Designing a nanobody against a DUF2200 domain-containing protein

The starting design was a 115-residue nanobody set against a DUF2200 domain-containing protein from Cyclobacterium qasimii. All structures and binding effects described here are computed predictions, and none was measured.

Target sequence: MHQVIEWLTGYDEKQQQALIASKATFETFFQQATLNPNVHLIKGLICGYRVEEITNQLTQQVRWLNKLVDELAKGKKMEKIMRVN

Starting nanobody sequence: QVQLVESGGGLVQAGGSLRLSCAASGFTDTNYDSAWYRQAPGKEREWVAAIGPLGINPKYADSVKGRFTISRDNAKNTVYLQMNSLKPEDTAVYYCYVIDGNFYWGQGTQVTVSA

Structure prediction before any mutation:
Amino acid sequence: MHQVIEWLTGYDEKQQQALIASKATFETFFQQATLNPNVHLIKGLICGYRVEEITNQLTQQVRWLNKLVDELAKGKKMEKIMRVN
Amino acid sequence: QVQLVESGGGLVQAGGSLRLSCAASGFTDTNYDSAWYRQAPGKEREWVAAIGPLGINPKYADSVKGRFTISRDNAKNTVYLQMNSLKPEDTAVYYCYVIDGNFYWGQGTQVTVSA
């Protein structure tokens, strides 16, 4: 779990724990993050939407997280979850 | 209309330095993530550095850590890449990249590092 969040946001485990403890909003969470630039390679369905078709910034960021967590829960290998070019 | 304009590329000897700039225009605020990608001939485009909206905790590809520094000046809507200790393998077209819900690419600037 924390490795996926770190790949997406640049937060290490300590930073993730601090943001959870502070009850940061998703807006604050992503504004302070550094997104992995390869997020444009995240594609597919989550909650009935194709992730690559979302253009609302915060919605897109939350759905990227949900998509990667879902892949982890379904047993996808970490190196496949962490998109590389 | 959103535009990304790179500058600062050129020819430099190994061990030298260059500073790339990406002037961003047409954005309504500074709430965007930015990165530099590069593409060498015959290779896929790869990211080298990334920086979030607040400029906290910039990220680097392993191949450039300790040599490259990404920064941003939100007052100028400009993102920078300071490239030090350049090596011939750094030769590539460097692209500015922005994420604000959409994905934007600049035209690229050539960096050539001679032995």

Residues are numbered sequentially along each chain, without an antibody numbering scheme. The nanobody gathered A35, Y37, W47, A50 and Y97 around target P37, while its Y37, Y97, F103 and W105 lay against target H40. CDR2 ran along target Q31, Q32 and T34, CDR1 reached target L35 and Q57, and CDR3 met target Q60 and W64. Every mutation was made in the nanobody, and each design was built on the running best and compared with it.

The first design, N31D in CDR1, ranked far lower. N31 had hydrogen-bonded to target Q57 through both its backbone and its side chain, and the mutant could not be placed reliably on the target. Aspartate keeps the shape of asparagine but adds a charge and cannot donate a hydrogen bond, either of which may have mattered.

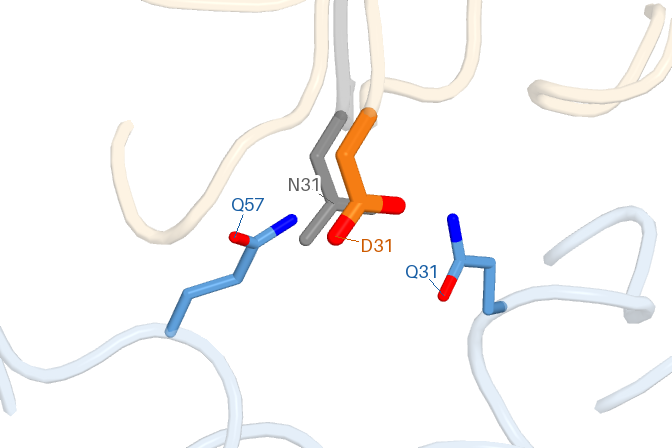
N31D near target Q31 and Q57, with the old side chain in gray, the new one in orange and target residues in blue. Each close-up shows one of several predicted models, with close polar atoms joined by dashes; the description keeps to bonds found in a majority of the models.

Pairing L54T in CDR2 with G101Q in CDR3 greatly decreased predicted affinity. L54 had rested on target Q31 and Q32, and the backbone of G101 had hydrogen-bonded to target Q60. No dependable binding mode emerged to show which change did the damage.

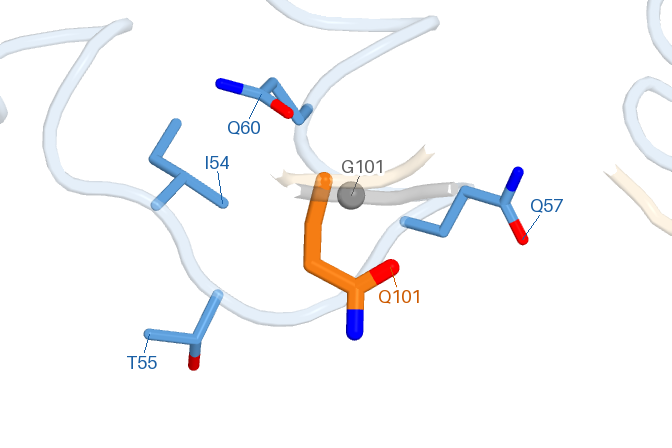
G101Q with target I54, T55, Q57 and Q60.

L54T alone underperformed in silico. The shorter, more polar threonine still touched target Q32 but no longer reached Q31, suggesting that leucine's length was useful. The loss was milder than for the pair, so G101Q had probably added a cost of its own.

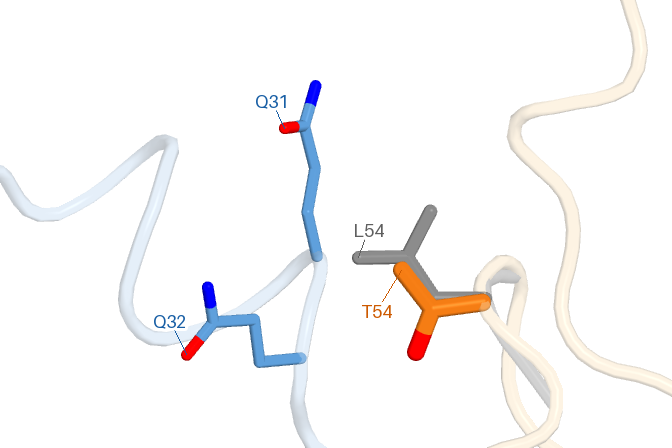
L54T beside target Q31 and Q32.

A design with D33N in CDR1 and F103H in CDR3 was predicted to bind more tightly and became the running best. N33 kept the packing and the hydrogen bond to the backbone of target L35, and H103 still lay against target H40 and W64. Nearby, nanobody Y37 traded packing on target H40 for a hydrogen bond, while nanobody N31 and Y97 each lost hydrogen bonding. These shifts did not clearly explain the gain, although a neutral amide may sit more comfortably than a carboxylate against a leucine.

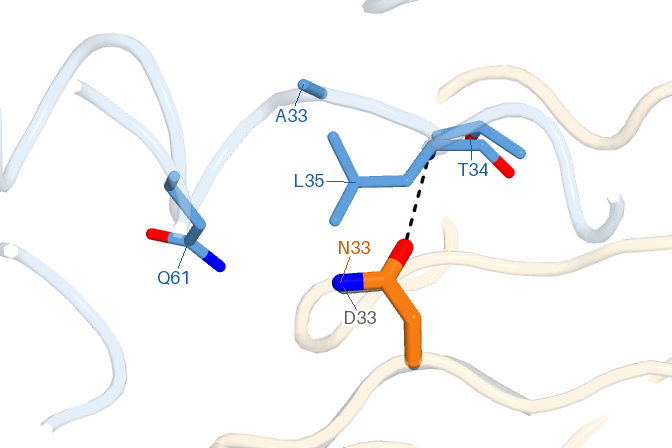
D33N with target A33, T34, L35 and Q61.

With K59R in CDR2, predicted affinity increased, and the mutation was carried forward. The lysine had packed on target G10 and T34 and hydrogen-bonded to the G10 backbone. Arginine bonded instead to the backbone of target E6, W7 and T34 and extended the packing to N36, while the backbone of nanobody G52 gained a bond to target T34. The charge was unchanged, so the benefit probably came from the broad guanidinium group, which can donate to several carbonyls at once.

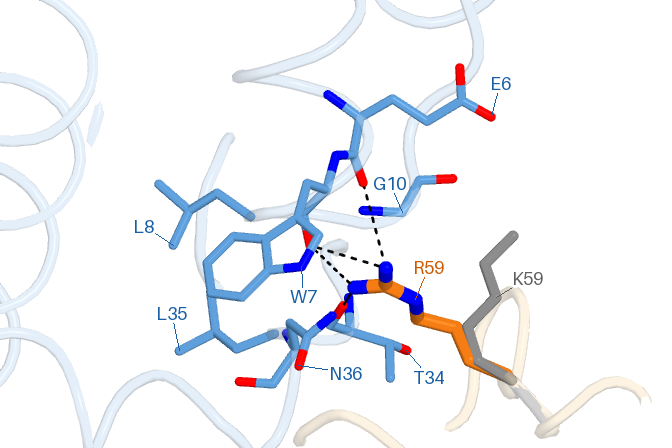
K59R among target E6, W7, L8, G10, T34, L35 and N36.

The combination of N31L, N57D and R59I ranked far lower, and its position on the target was uncertain. Isoleucine could not supply the arginine's hydrogen bonds, a likely cost. However, the other mutations also altered residues whose backbones had bonded to target Q57 and T34, so the blame could not be assigned.

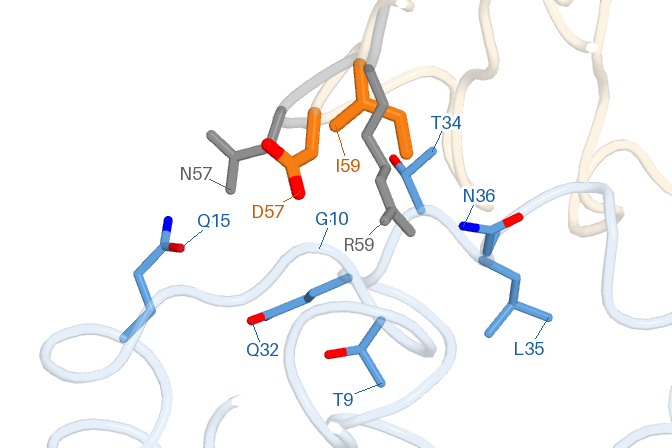
R59I and N57D laid onto the earlier design's pose, near target G10, Q15, T34 and N36.

Y32H in CDR1 together with G101N was predicted to be harmful. H32 formed a hydrogen bond to target Q57, which the tyrosine had only grazed, and N101 packed on target T55 and bonded to its backbone. Yet the glycine's bond to target Q60 disappeared, and nanobody H103 left target W64. The new contacts apparently did not repay that rearrangement of CDR3.

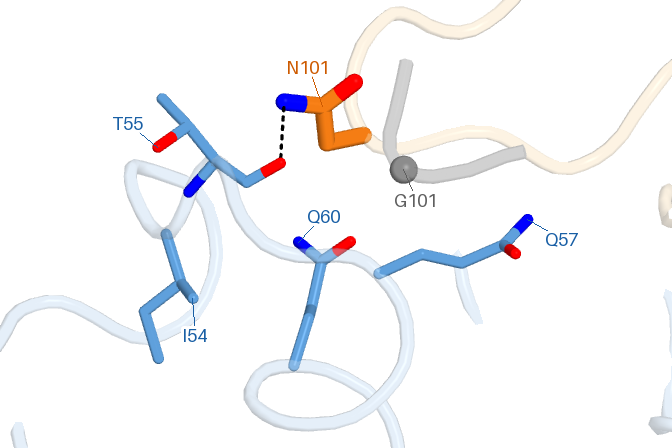
G101N with target I54, T55, Q57 and Q60.

Y32D, N57Q and D100N were together predicted to be harmless, and the running best stayed as it was. Nanobody positions 32 and 100 remained at the fringe of the interface. The longer glutamine at 57 kept the backbone bond to target T34 and added bonds to target Q15 and the G10 backbone, with no net benefit.

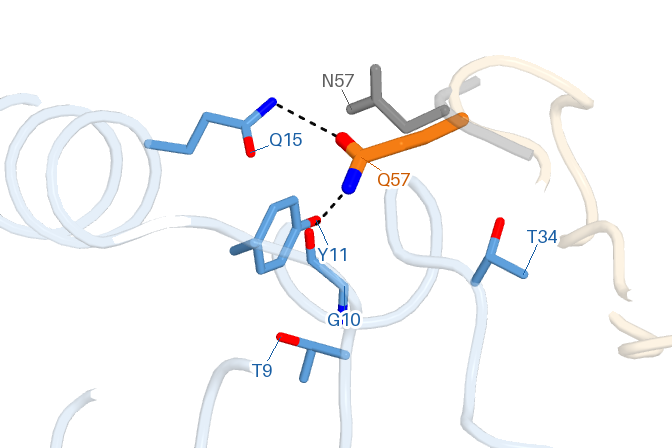
N57Q near target G10, Q15 and T34.

The design carrying N33Y and G101N underperformed by a wide margin. Y33 stayed against target L35 but exchanged the bond to its backbone for bonds to target Q61 and the F30 backbone. N101 again turned to target T55 in place of Q60. Nanobody Y97 also lost its packing on target P37, and H103 on target H40, suggesting that the larger side chains had unsettled the center of the interface.

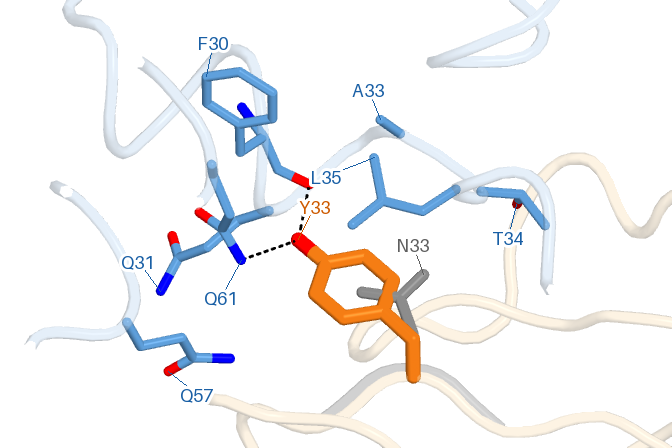
N33Y with target F30, L35, Q57 and Q61.

N102Q in CDR3 left predicted affinity essentially unchanged and was not adopted. Both amides only brushed target T55. The neighboring nanobody G101 lost its bond to target Q60, so that bond alone did not seem decisive.

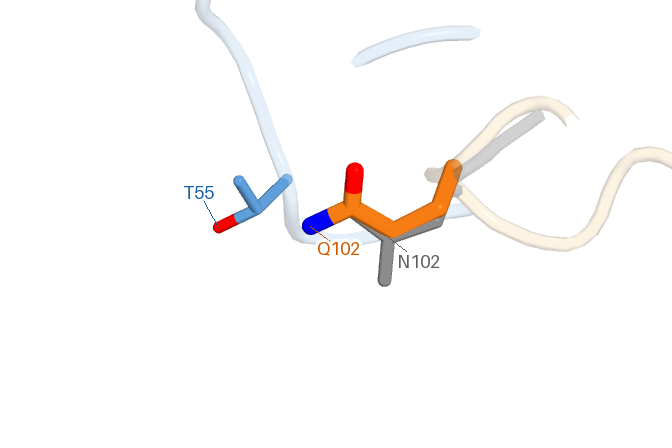
N102Q beside target T55.

A design combining Y32Q, N33G and I56R was predicted to bind more weakly. Position 32 stayed peripheral, and glycine at 33 gave up the hold on target L35. R56 made a backbone bond to target T34, but the packing of nanobody positions 54 and 56 on target Q32 was lost, as was that of Y97 on target P37. Any of these losses could have contributed.

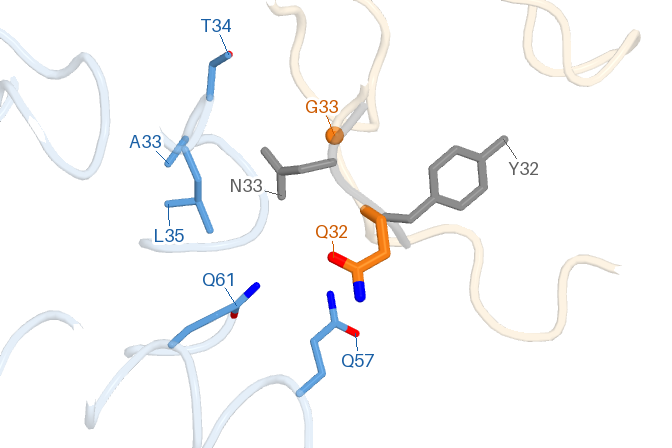
N33G and Y32Q near target T34, L35, Q57 and Q61.

Next, D29S, N102Q and H103F together outperformed the running best in silico and replaced it. Nanobody position 29 made no lasting contact before or after, and Q102 still only brushed target T55. The restored F103 packed on target H40 and W64, as histidine had, but nanobody Y37 returned to packing on H40, and Y97 bonded to H40 and the backbone of target P37. Phenylalanine may have organized this cluster better, though removing the charge at 29 could also have helped.

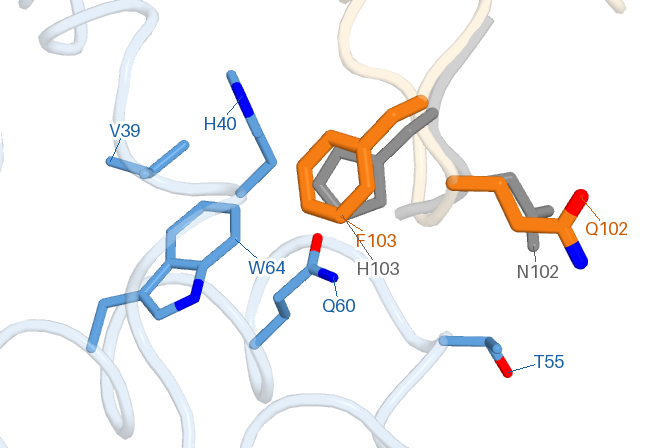
H103F and N102Q with target H40, T55, Q60 and W64.

Predicted affinity decreased sharply with P53R, P58F and R59H, all in CDR2. P53 had packed on target Q31, whereas P58 had hardly touched target T34. No reliable complex was obtained. Replacing the prolines may have loosened the loop, and histidine was probably too short to reproduce the arginine's bonds.

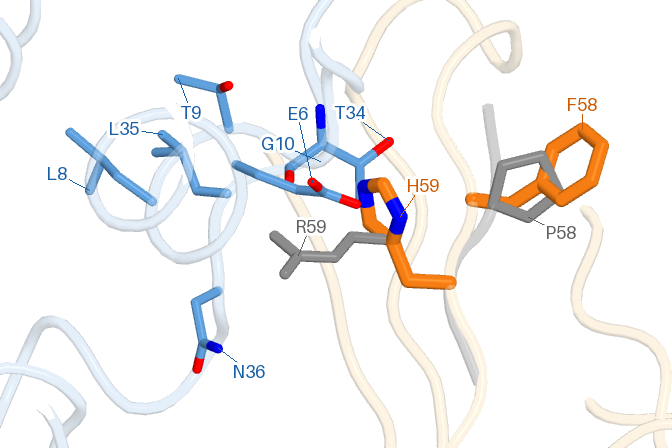
R59H and P58F laid onto the earlier design's pose, near target E6, G10, T34 and N36.

F103K was predicted to be very harmful. Lysine kept contact with target H40 but lost W64, and nanobody Y97 came away from target P37. Since phenylalanine and histidine had both spanned target H40 and W64, the site appeared to prefer a flat ring to a flexible, charged chain.

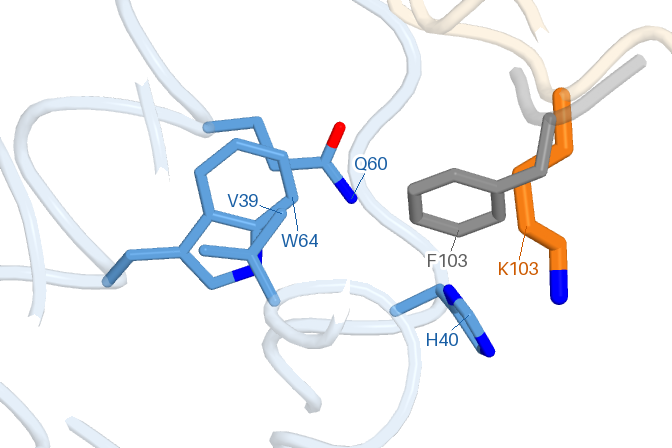
F103K with target V39, H40, Q60 and W64.

N31G with I99L in CDR3 ranked much lower. G31 no longer held target Q57, and L99 touched target W64 but not L35, whereas isoleucine had reached both. Nanobody P53 also slipped off target Q31. Greater flexibility in CDR1 and altered branching at 99 were both plausible causes.

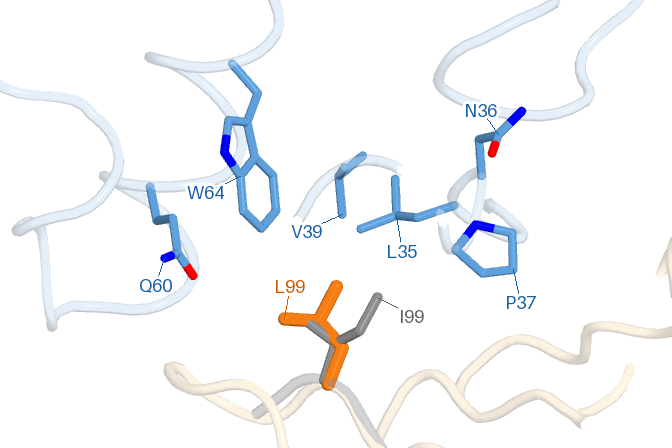
I99L among target L35, P37, V39 and W64.

The single mutation G101Y was predicted to weaken binding. Tyrosine packed on target T55 and Q57, but the backbone bond to target Q60 vanished and nanobody I99 lost target W64. As in the glutamine and asparagine designs, a side chain here may have disturbed a loop shape that glycine allowed.

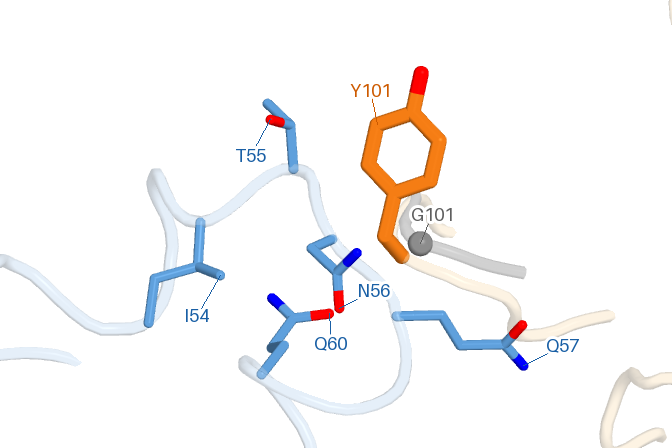
G101Y with target T55, Q57 and Q60.

N33W, I51N and G101W together greatly underperformed in silico, leaving no trustworthy arrangement to inspect. Tryptophans replaced the small residues facing target L35 and Q60, and CDR2 position 51, which had scarcely touched the target, became polar. Crowding was a reasonable but unconfirmed explanation.

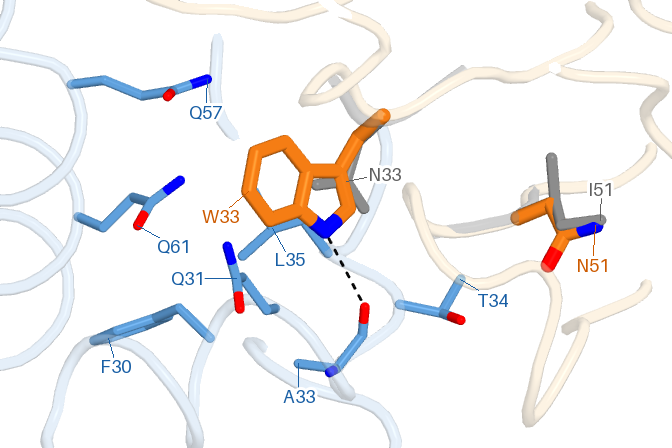
N33W and I51N near target F30, T34, L35 and Q61.

The best design overall differed from the start by D29S, D33N, K59R and N102Q. It ranked far higher than the start, and its interface was predicted with confidence. Among the mutations retained, only K59R had improved the ranking by itself.

Final nanobody sequence: QVQLVESGGGLVQAGGSLRLSCAASGFTSTNYNSAWYRQAPGKEREWVAAIGPLGINPRYADSVKGRFTISRDNAKNTVYLQMNSLKPEDTAVYYCYVIDGQFYWGQGTQVTVSA

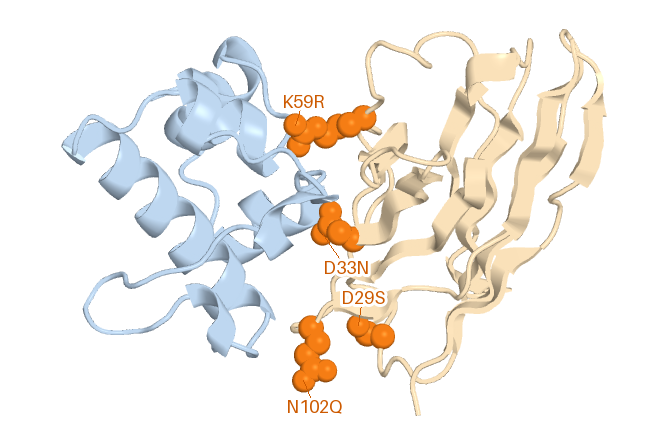
The final complex, with the target in pale blue, the nanobody in pale orange and the side chains that differ from the start as orange spheres.

Against this target, the predictions favor an aromatic cluster around target P37 and H40. Nanobody Y37, W47, Y97 and W105 supplied much of it, though they were never varied, and a ring at 103, probably best as phenylalanine, linked target H40 to W64. They also favor hydrogen bonds to the target's backbone, from arginine at nanobody position 59 to target E6, W7 and T34, and from a compact residue such as asparagine at 33 to target L35. Asparagine at 31 suited target Q57, leucine at 54 covered target Q31 and Q32, isoleucine at 99 bridged target L35 and W64, and glycine fared best at 101.

The predictions argue against aspartate at nanobody position 31, threonine at 54, lysine at 103 and added bulk at 101. Large rings at 33 and replacements for arginine at 59 also fared poorly, though only in combination with other mutations. Extra contacts at the rim brought no predicted gain in designs that loosened the packing on target P37, H40 or W64.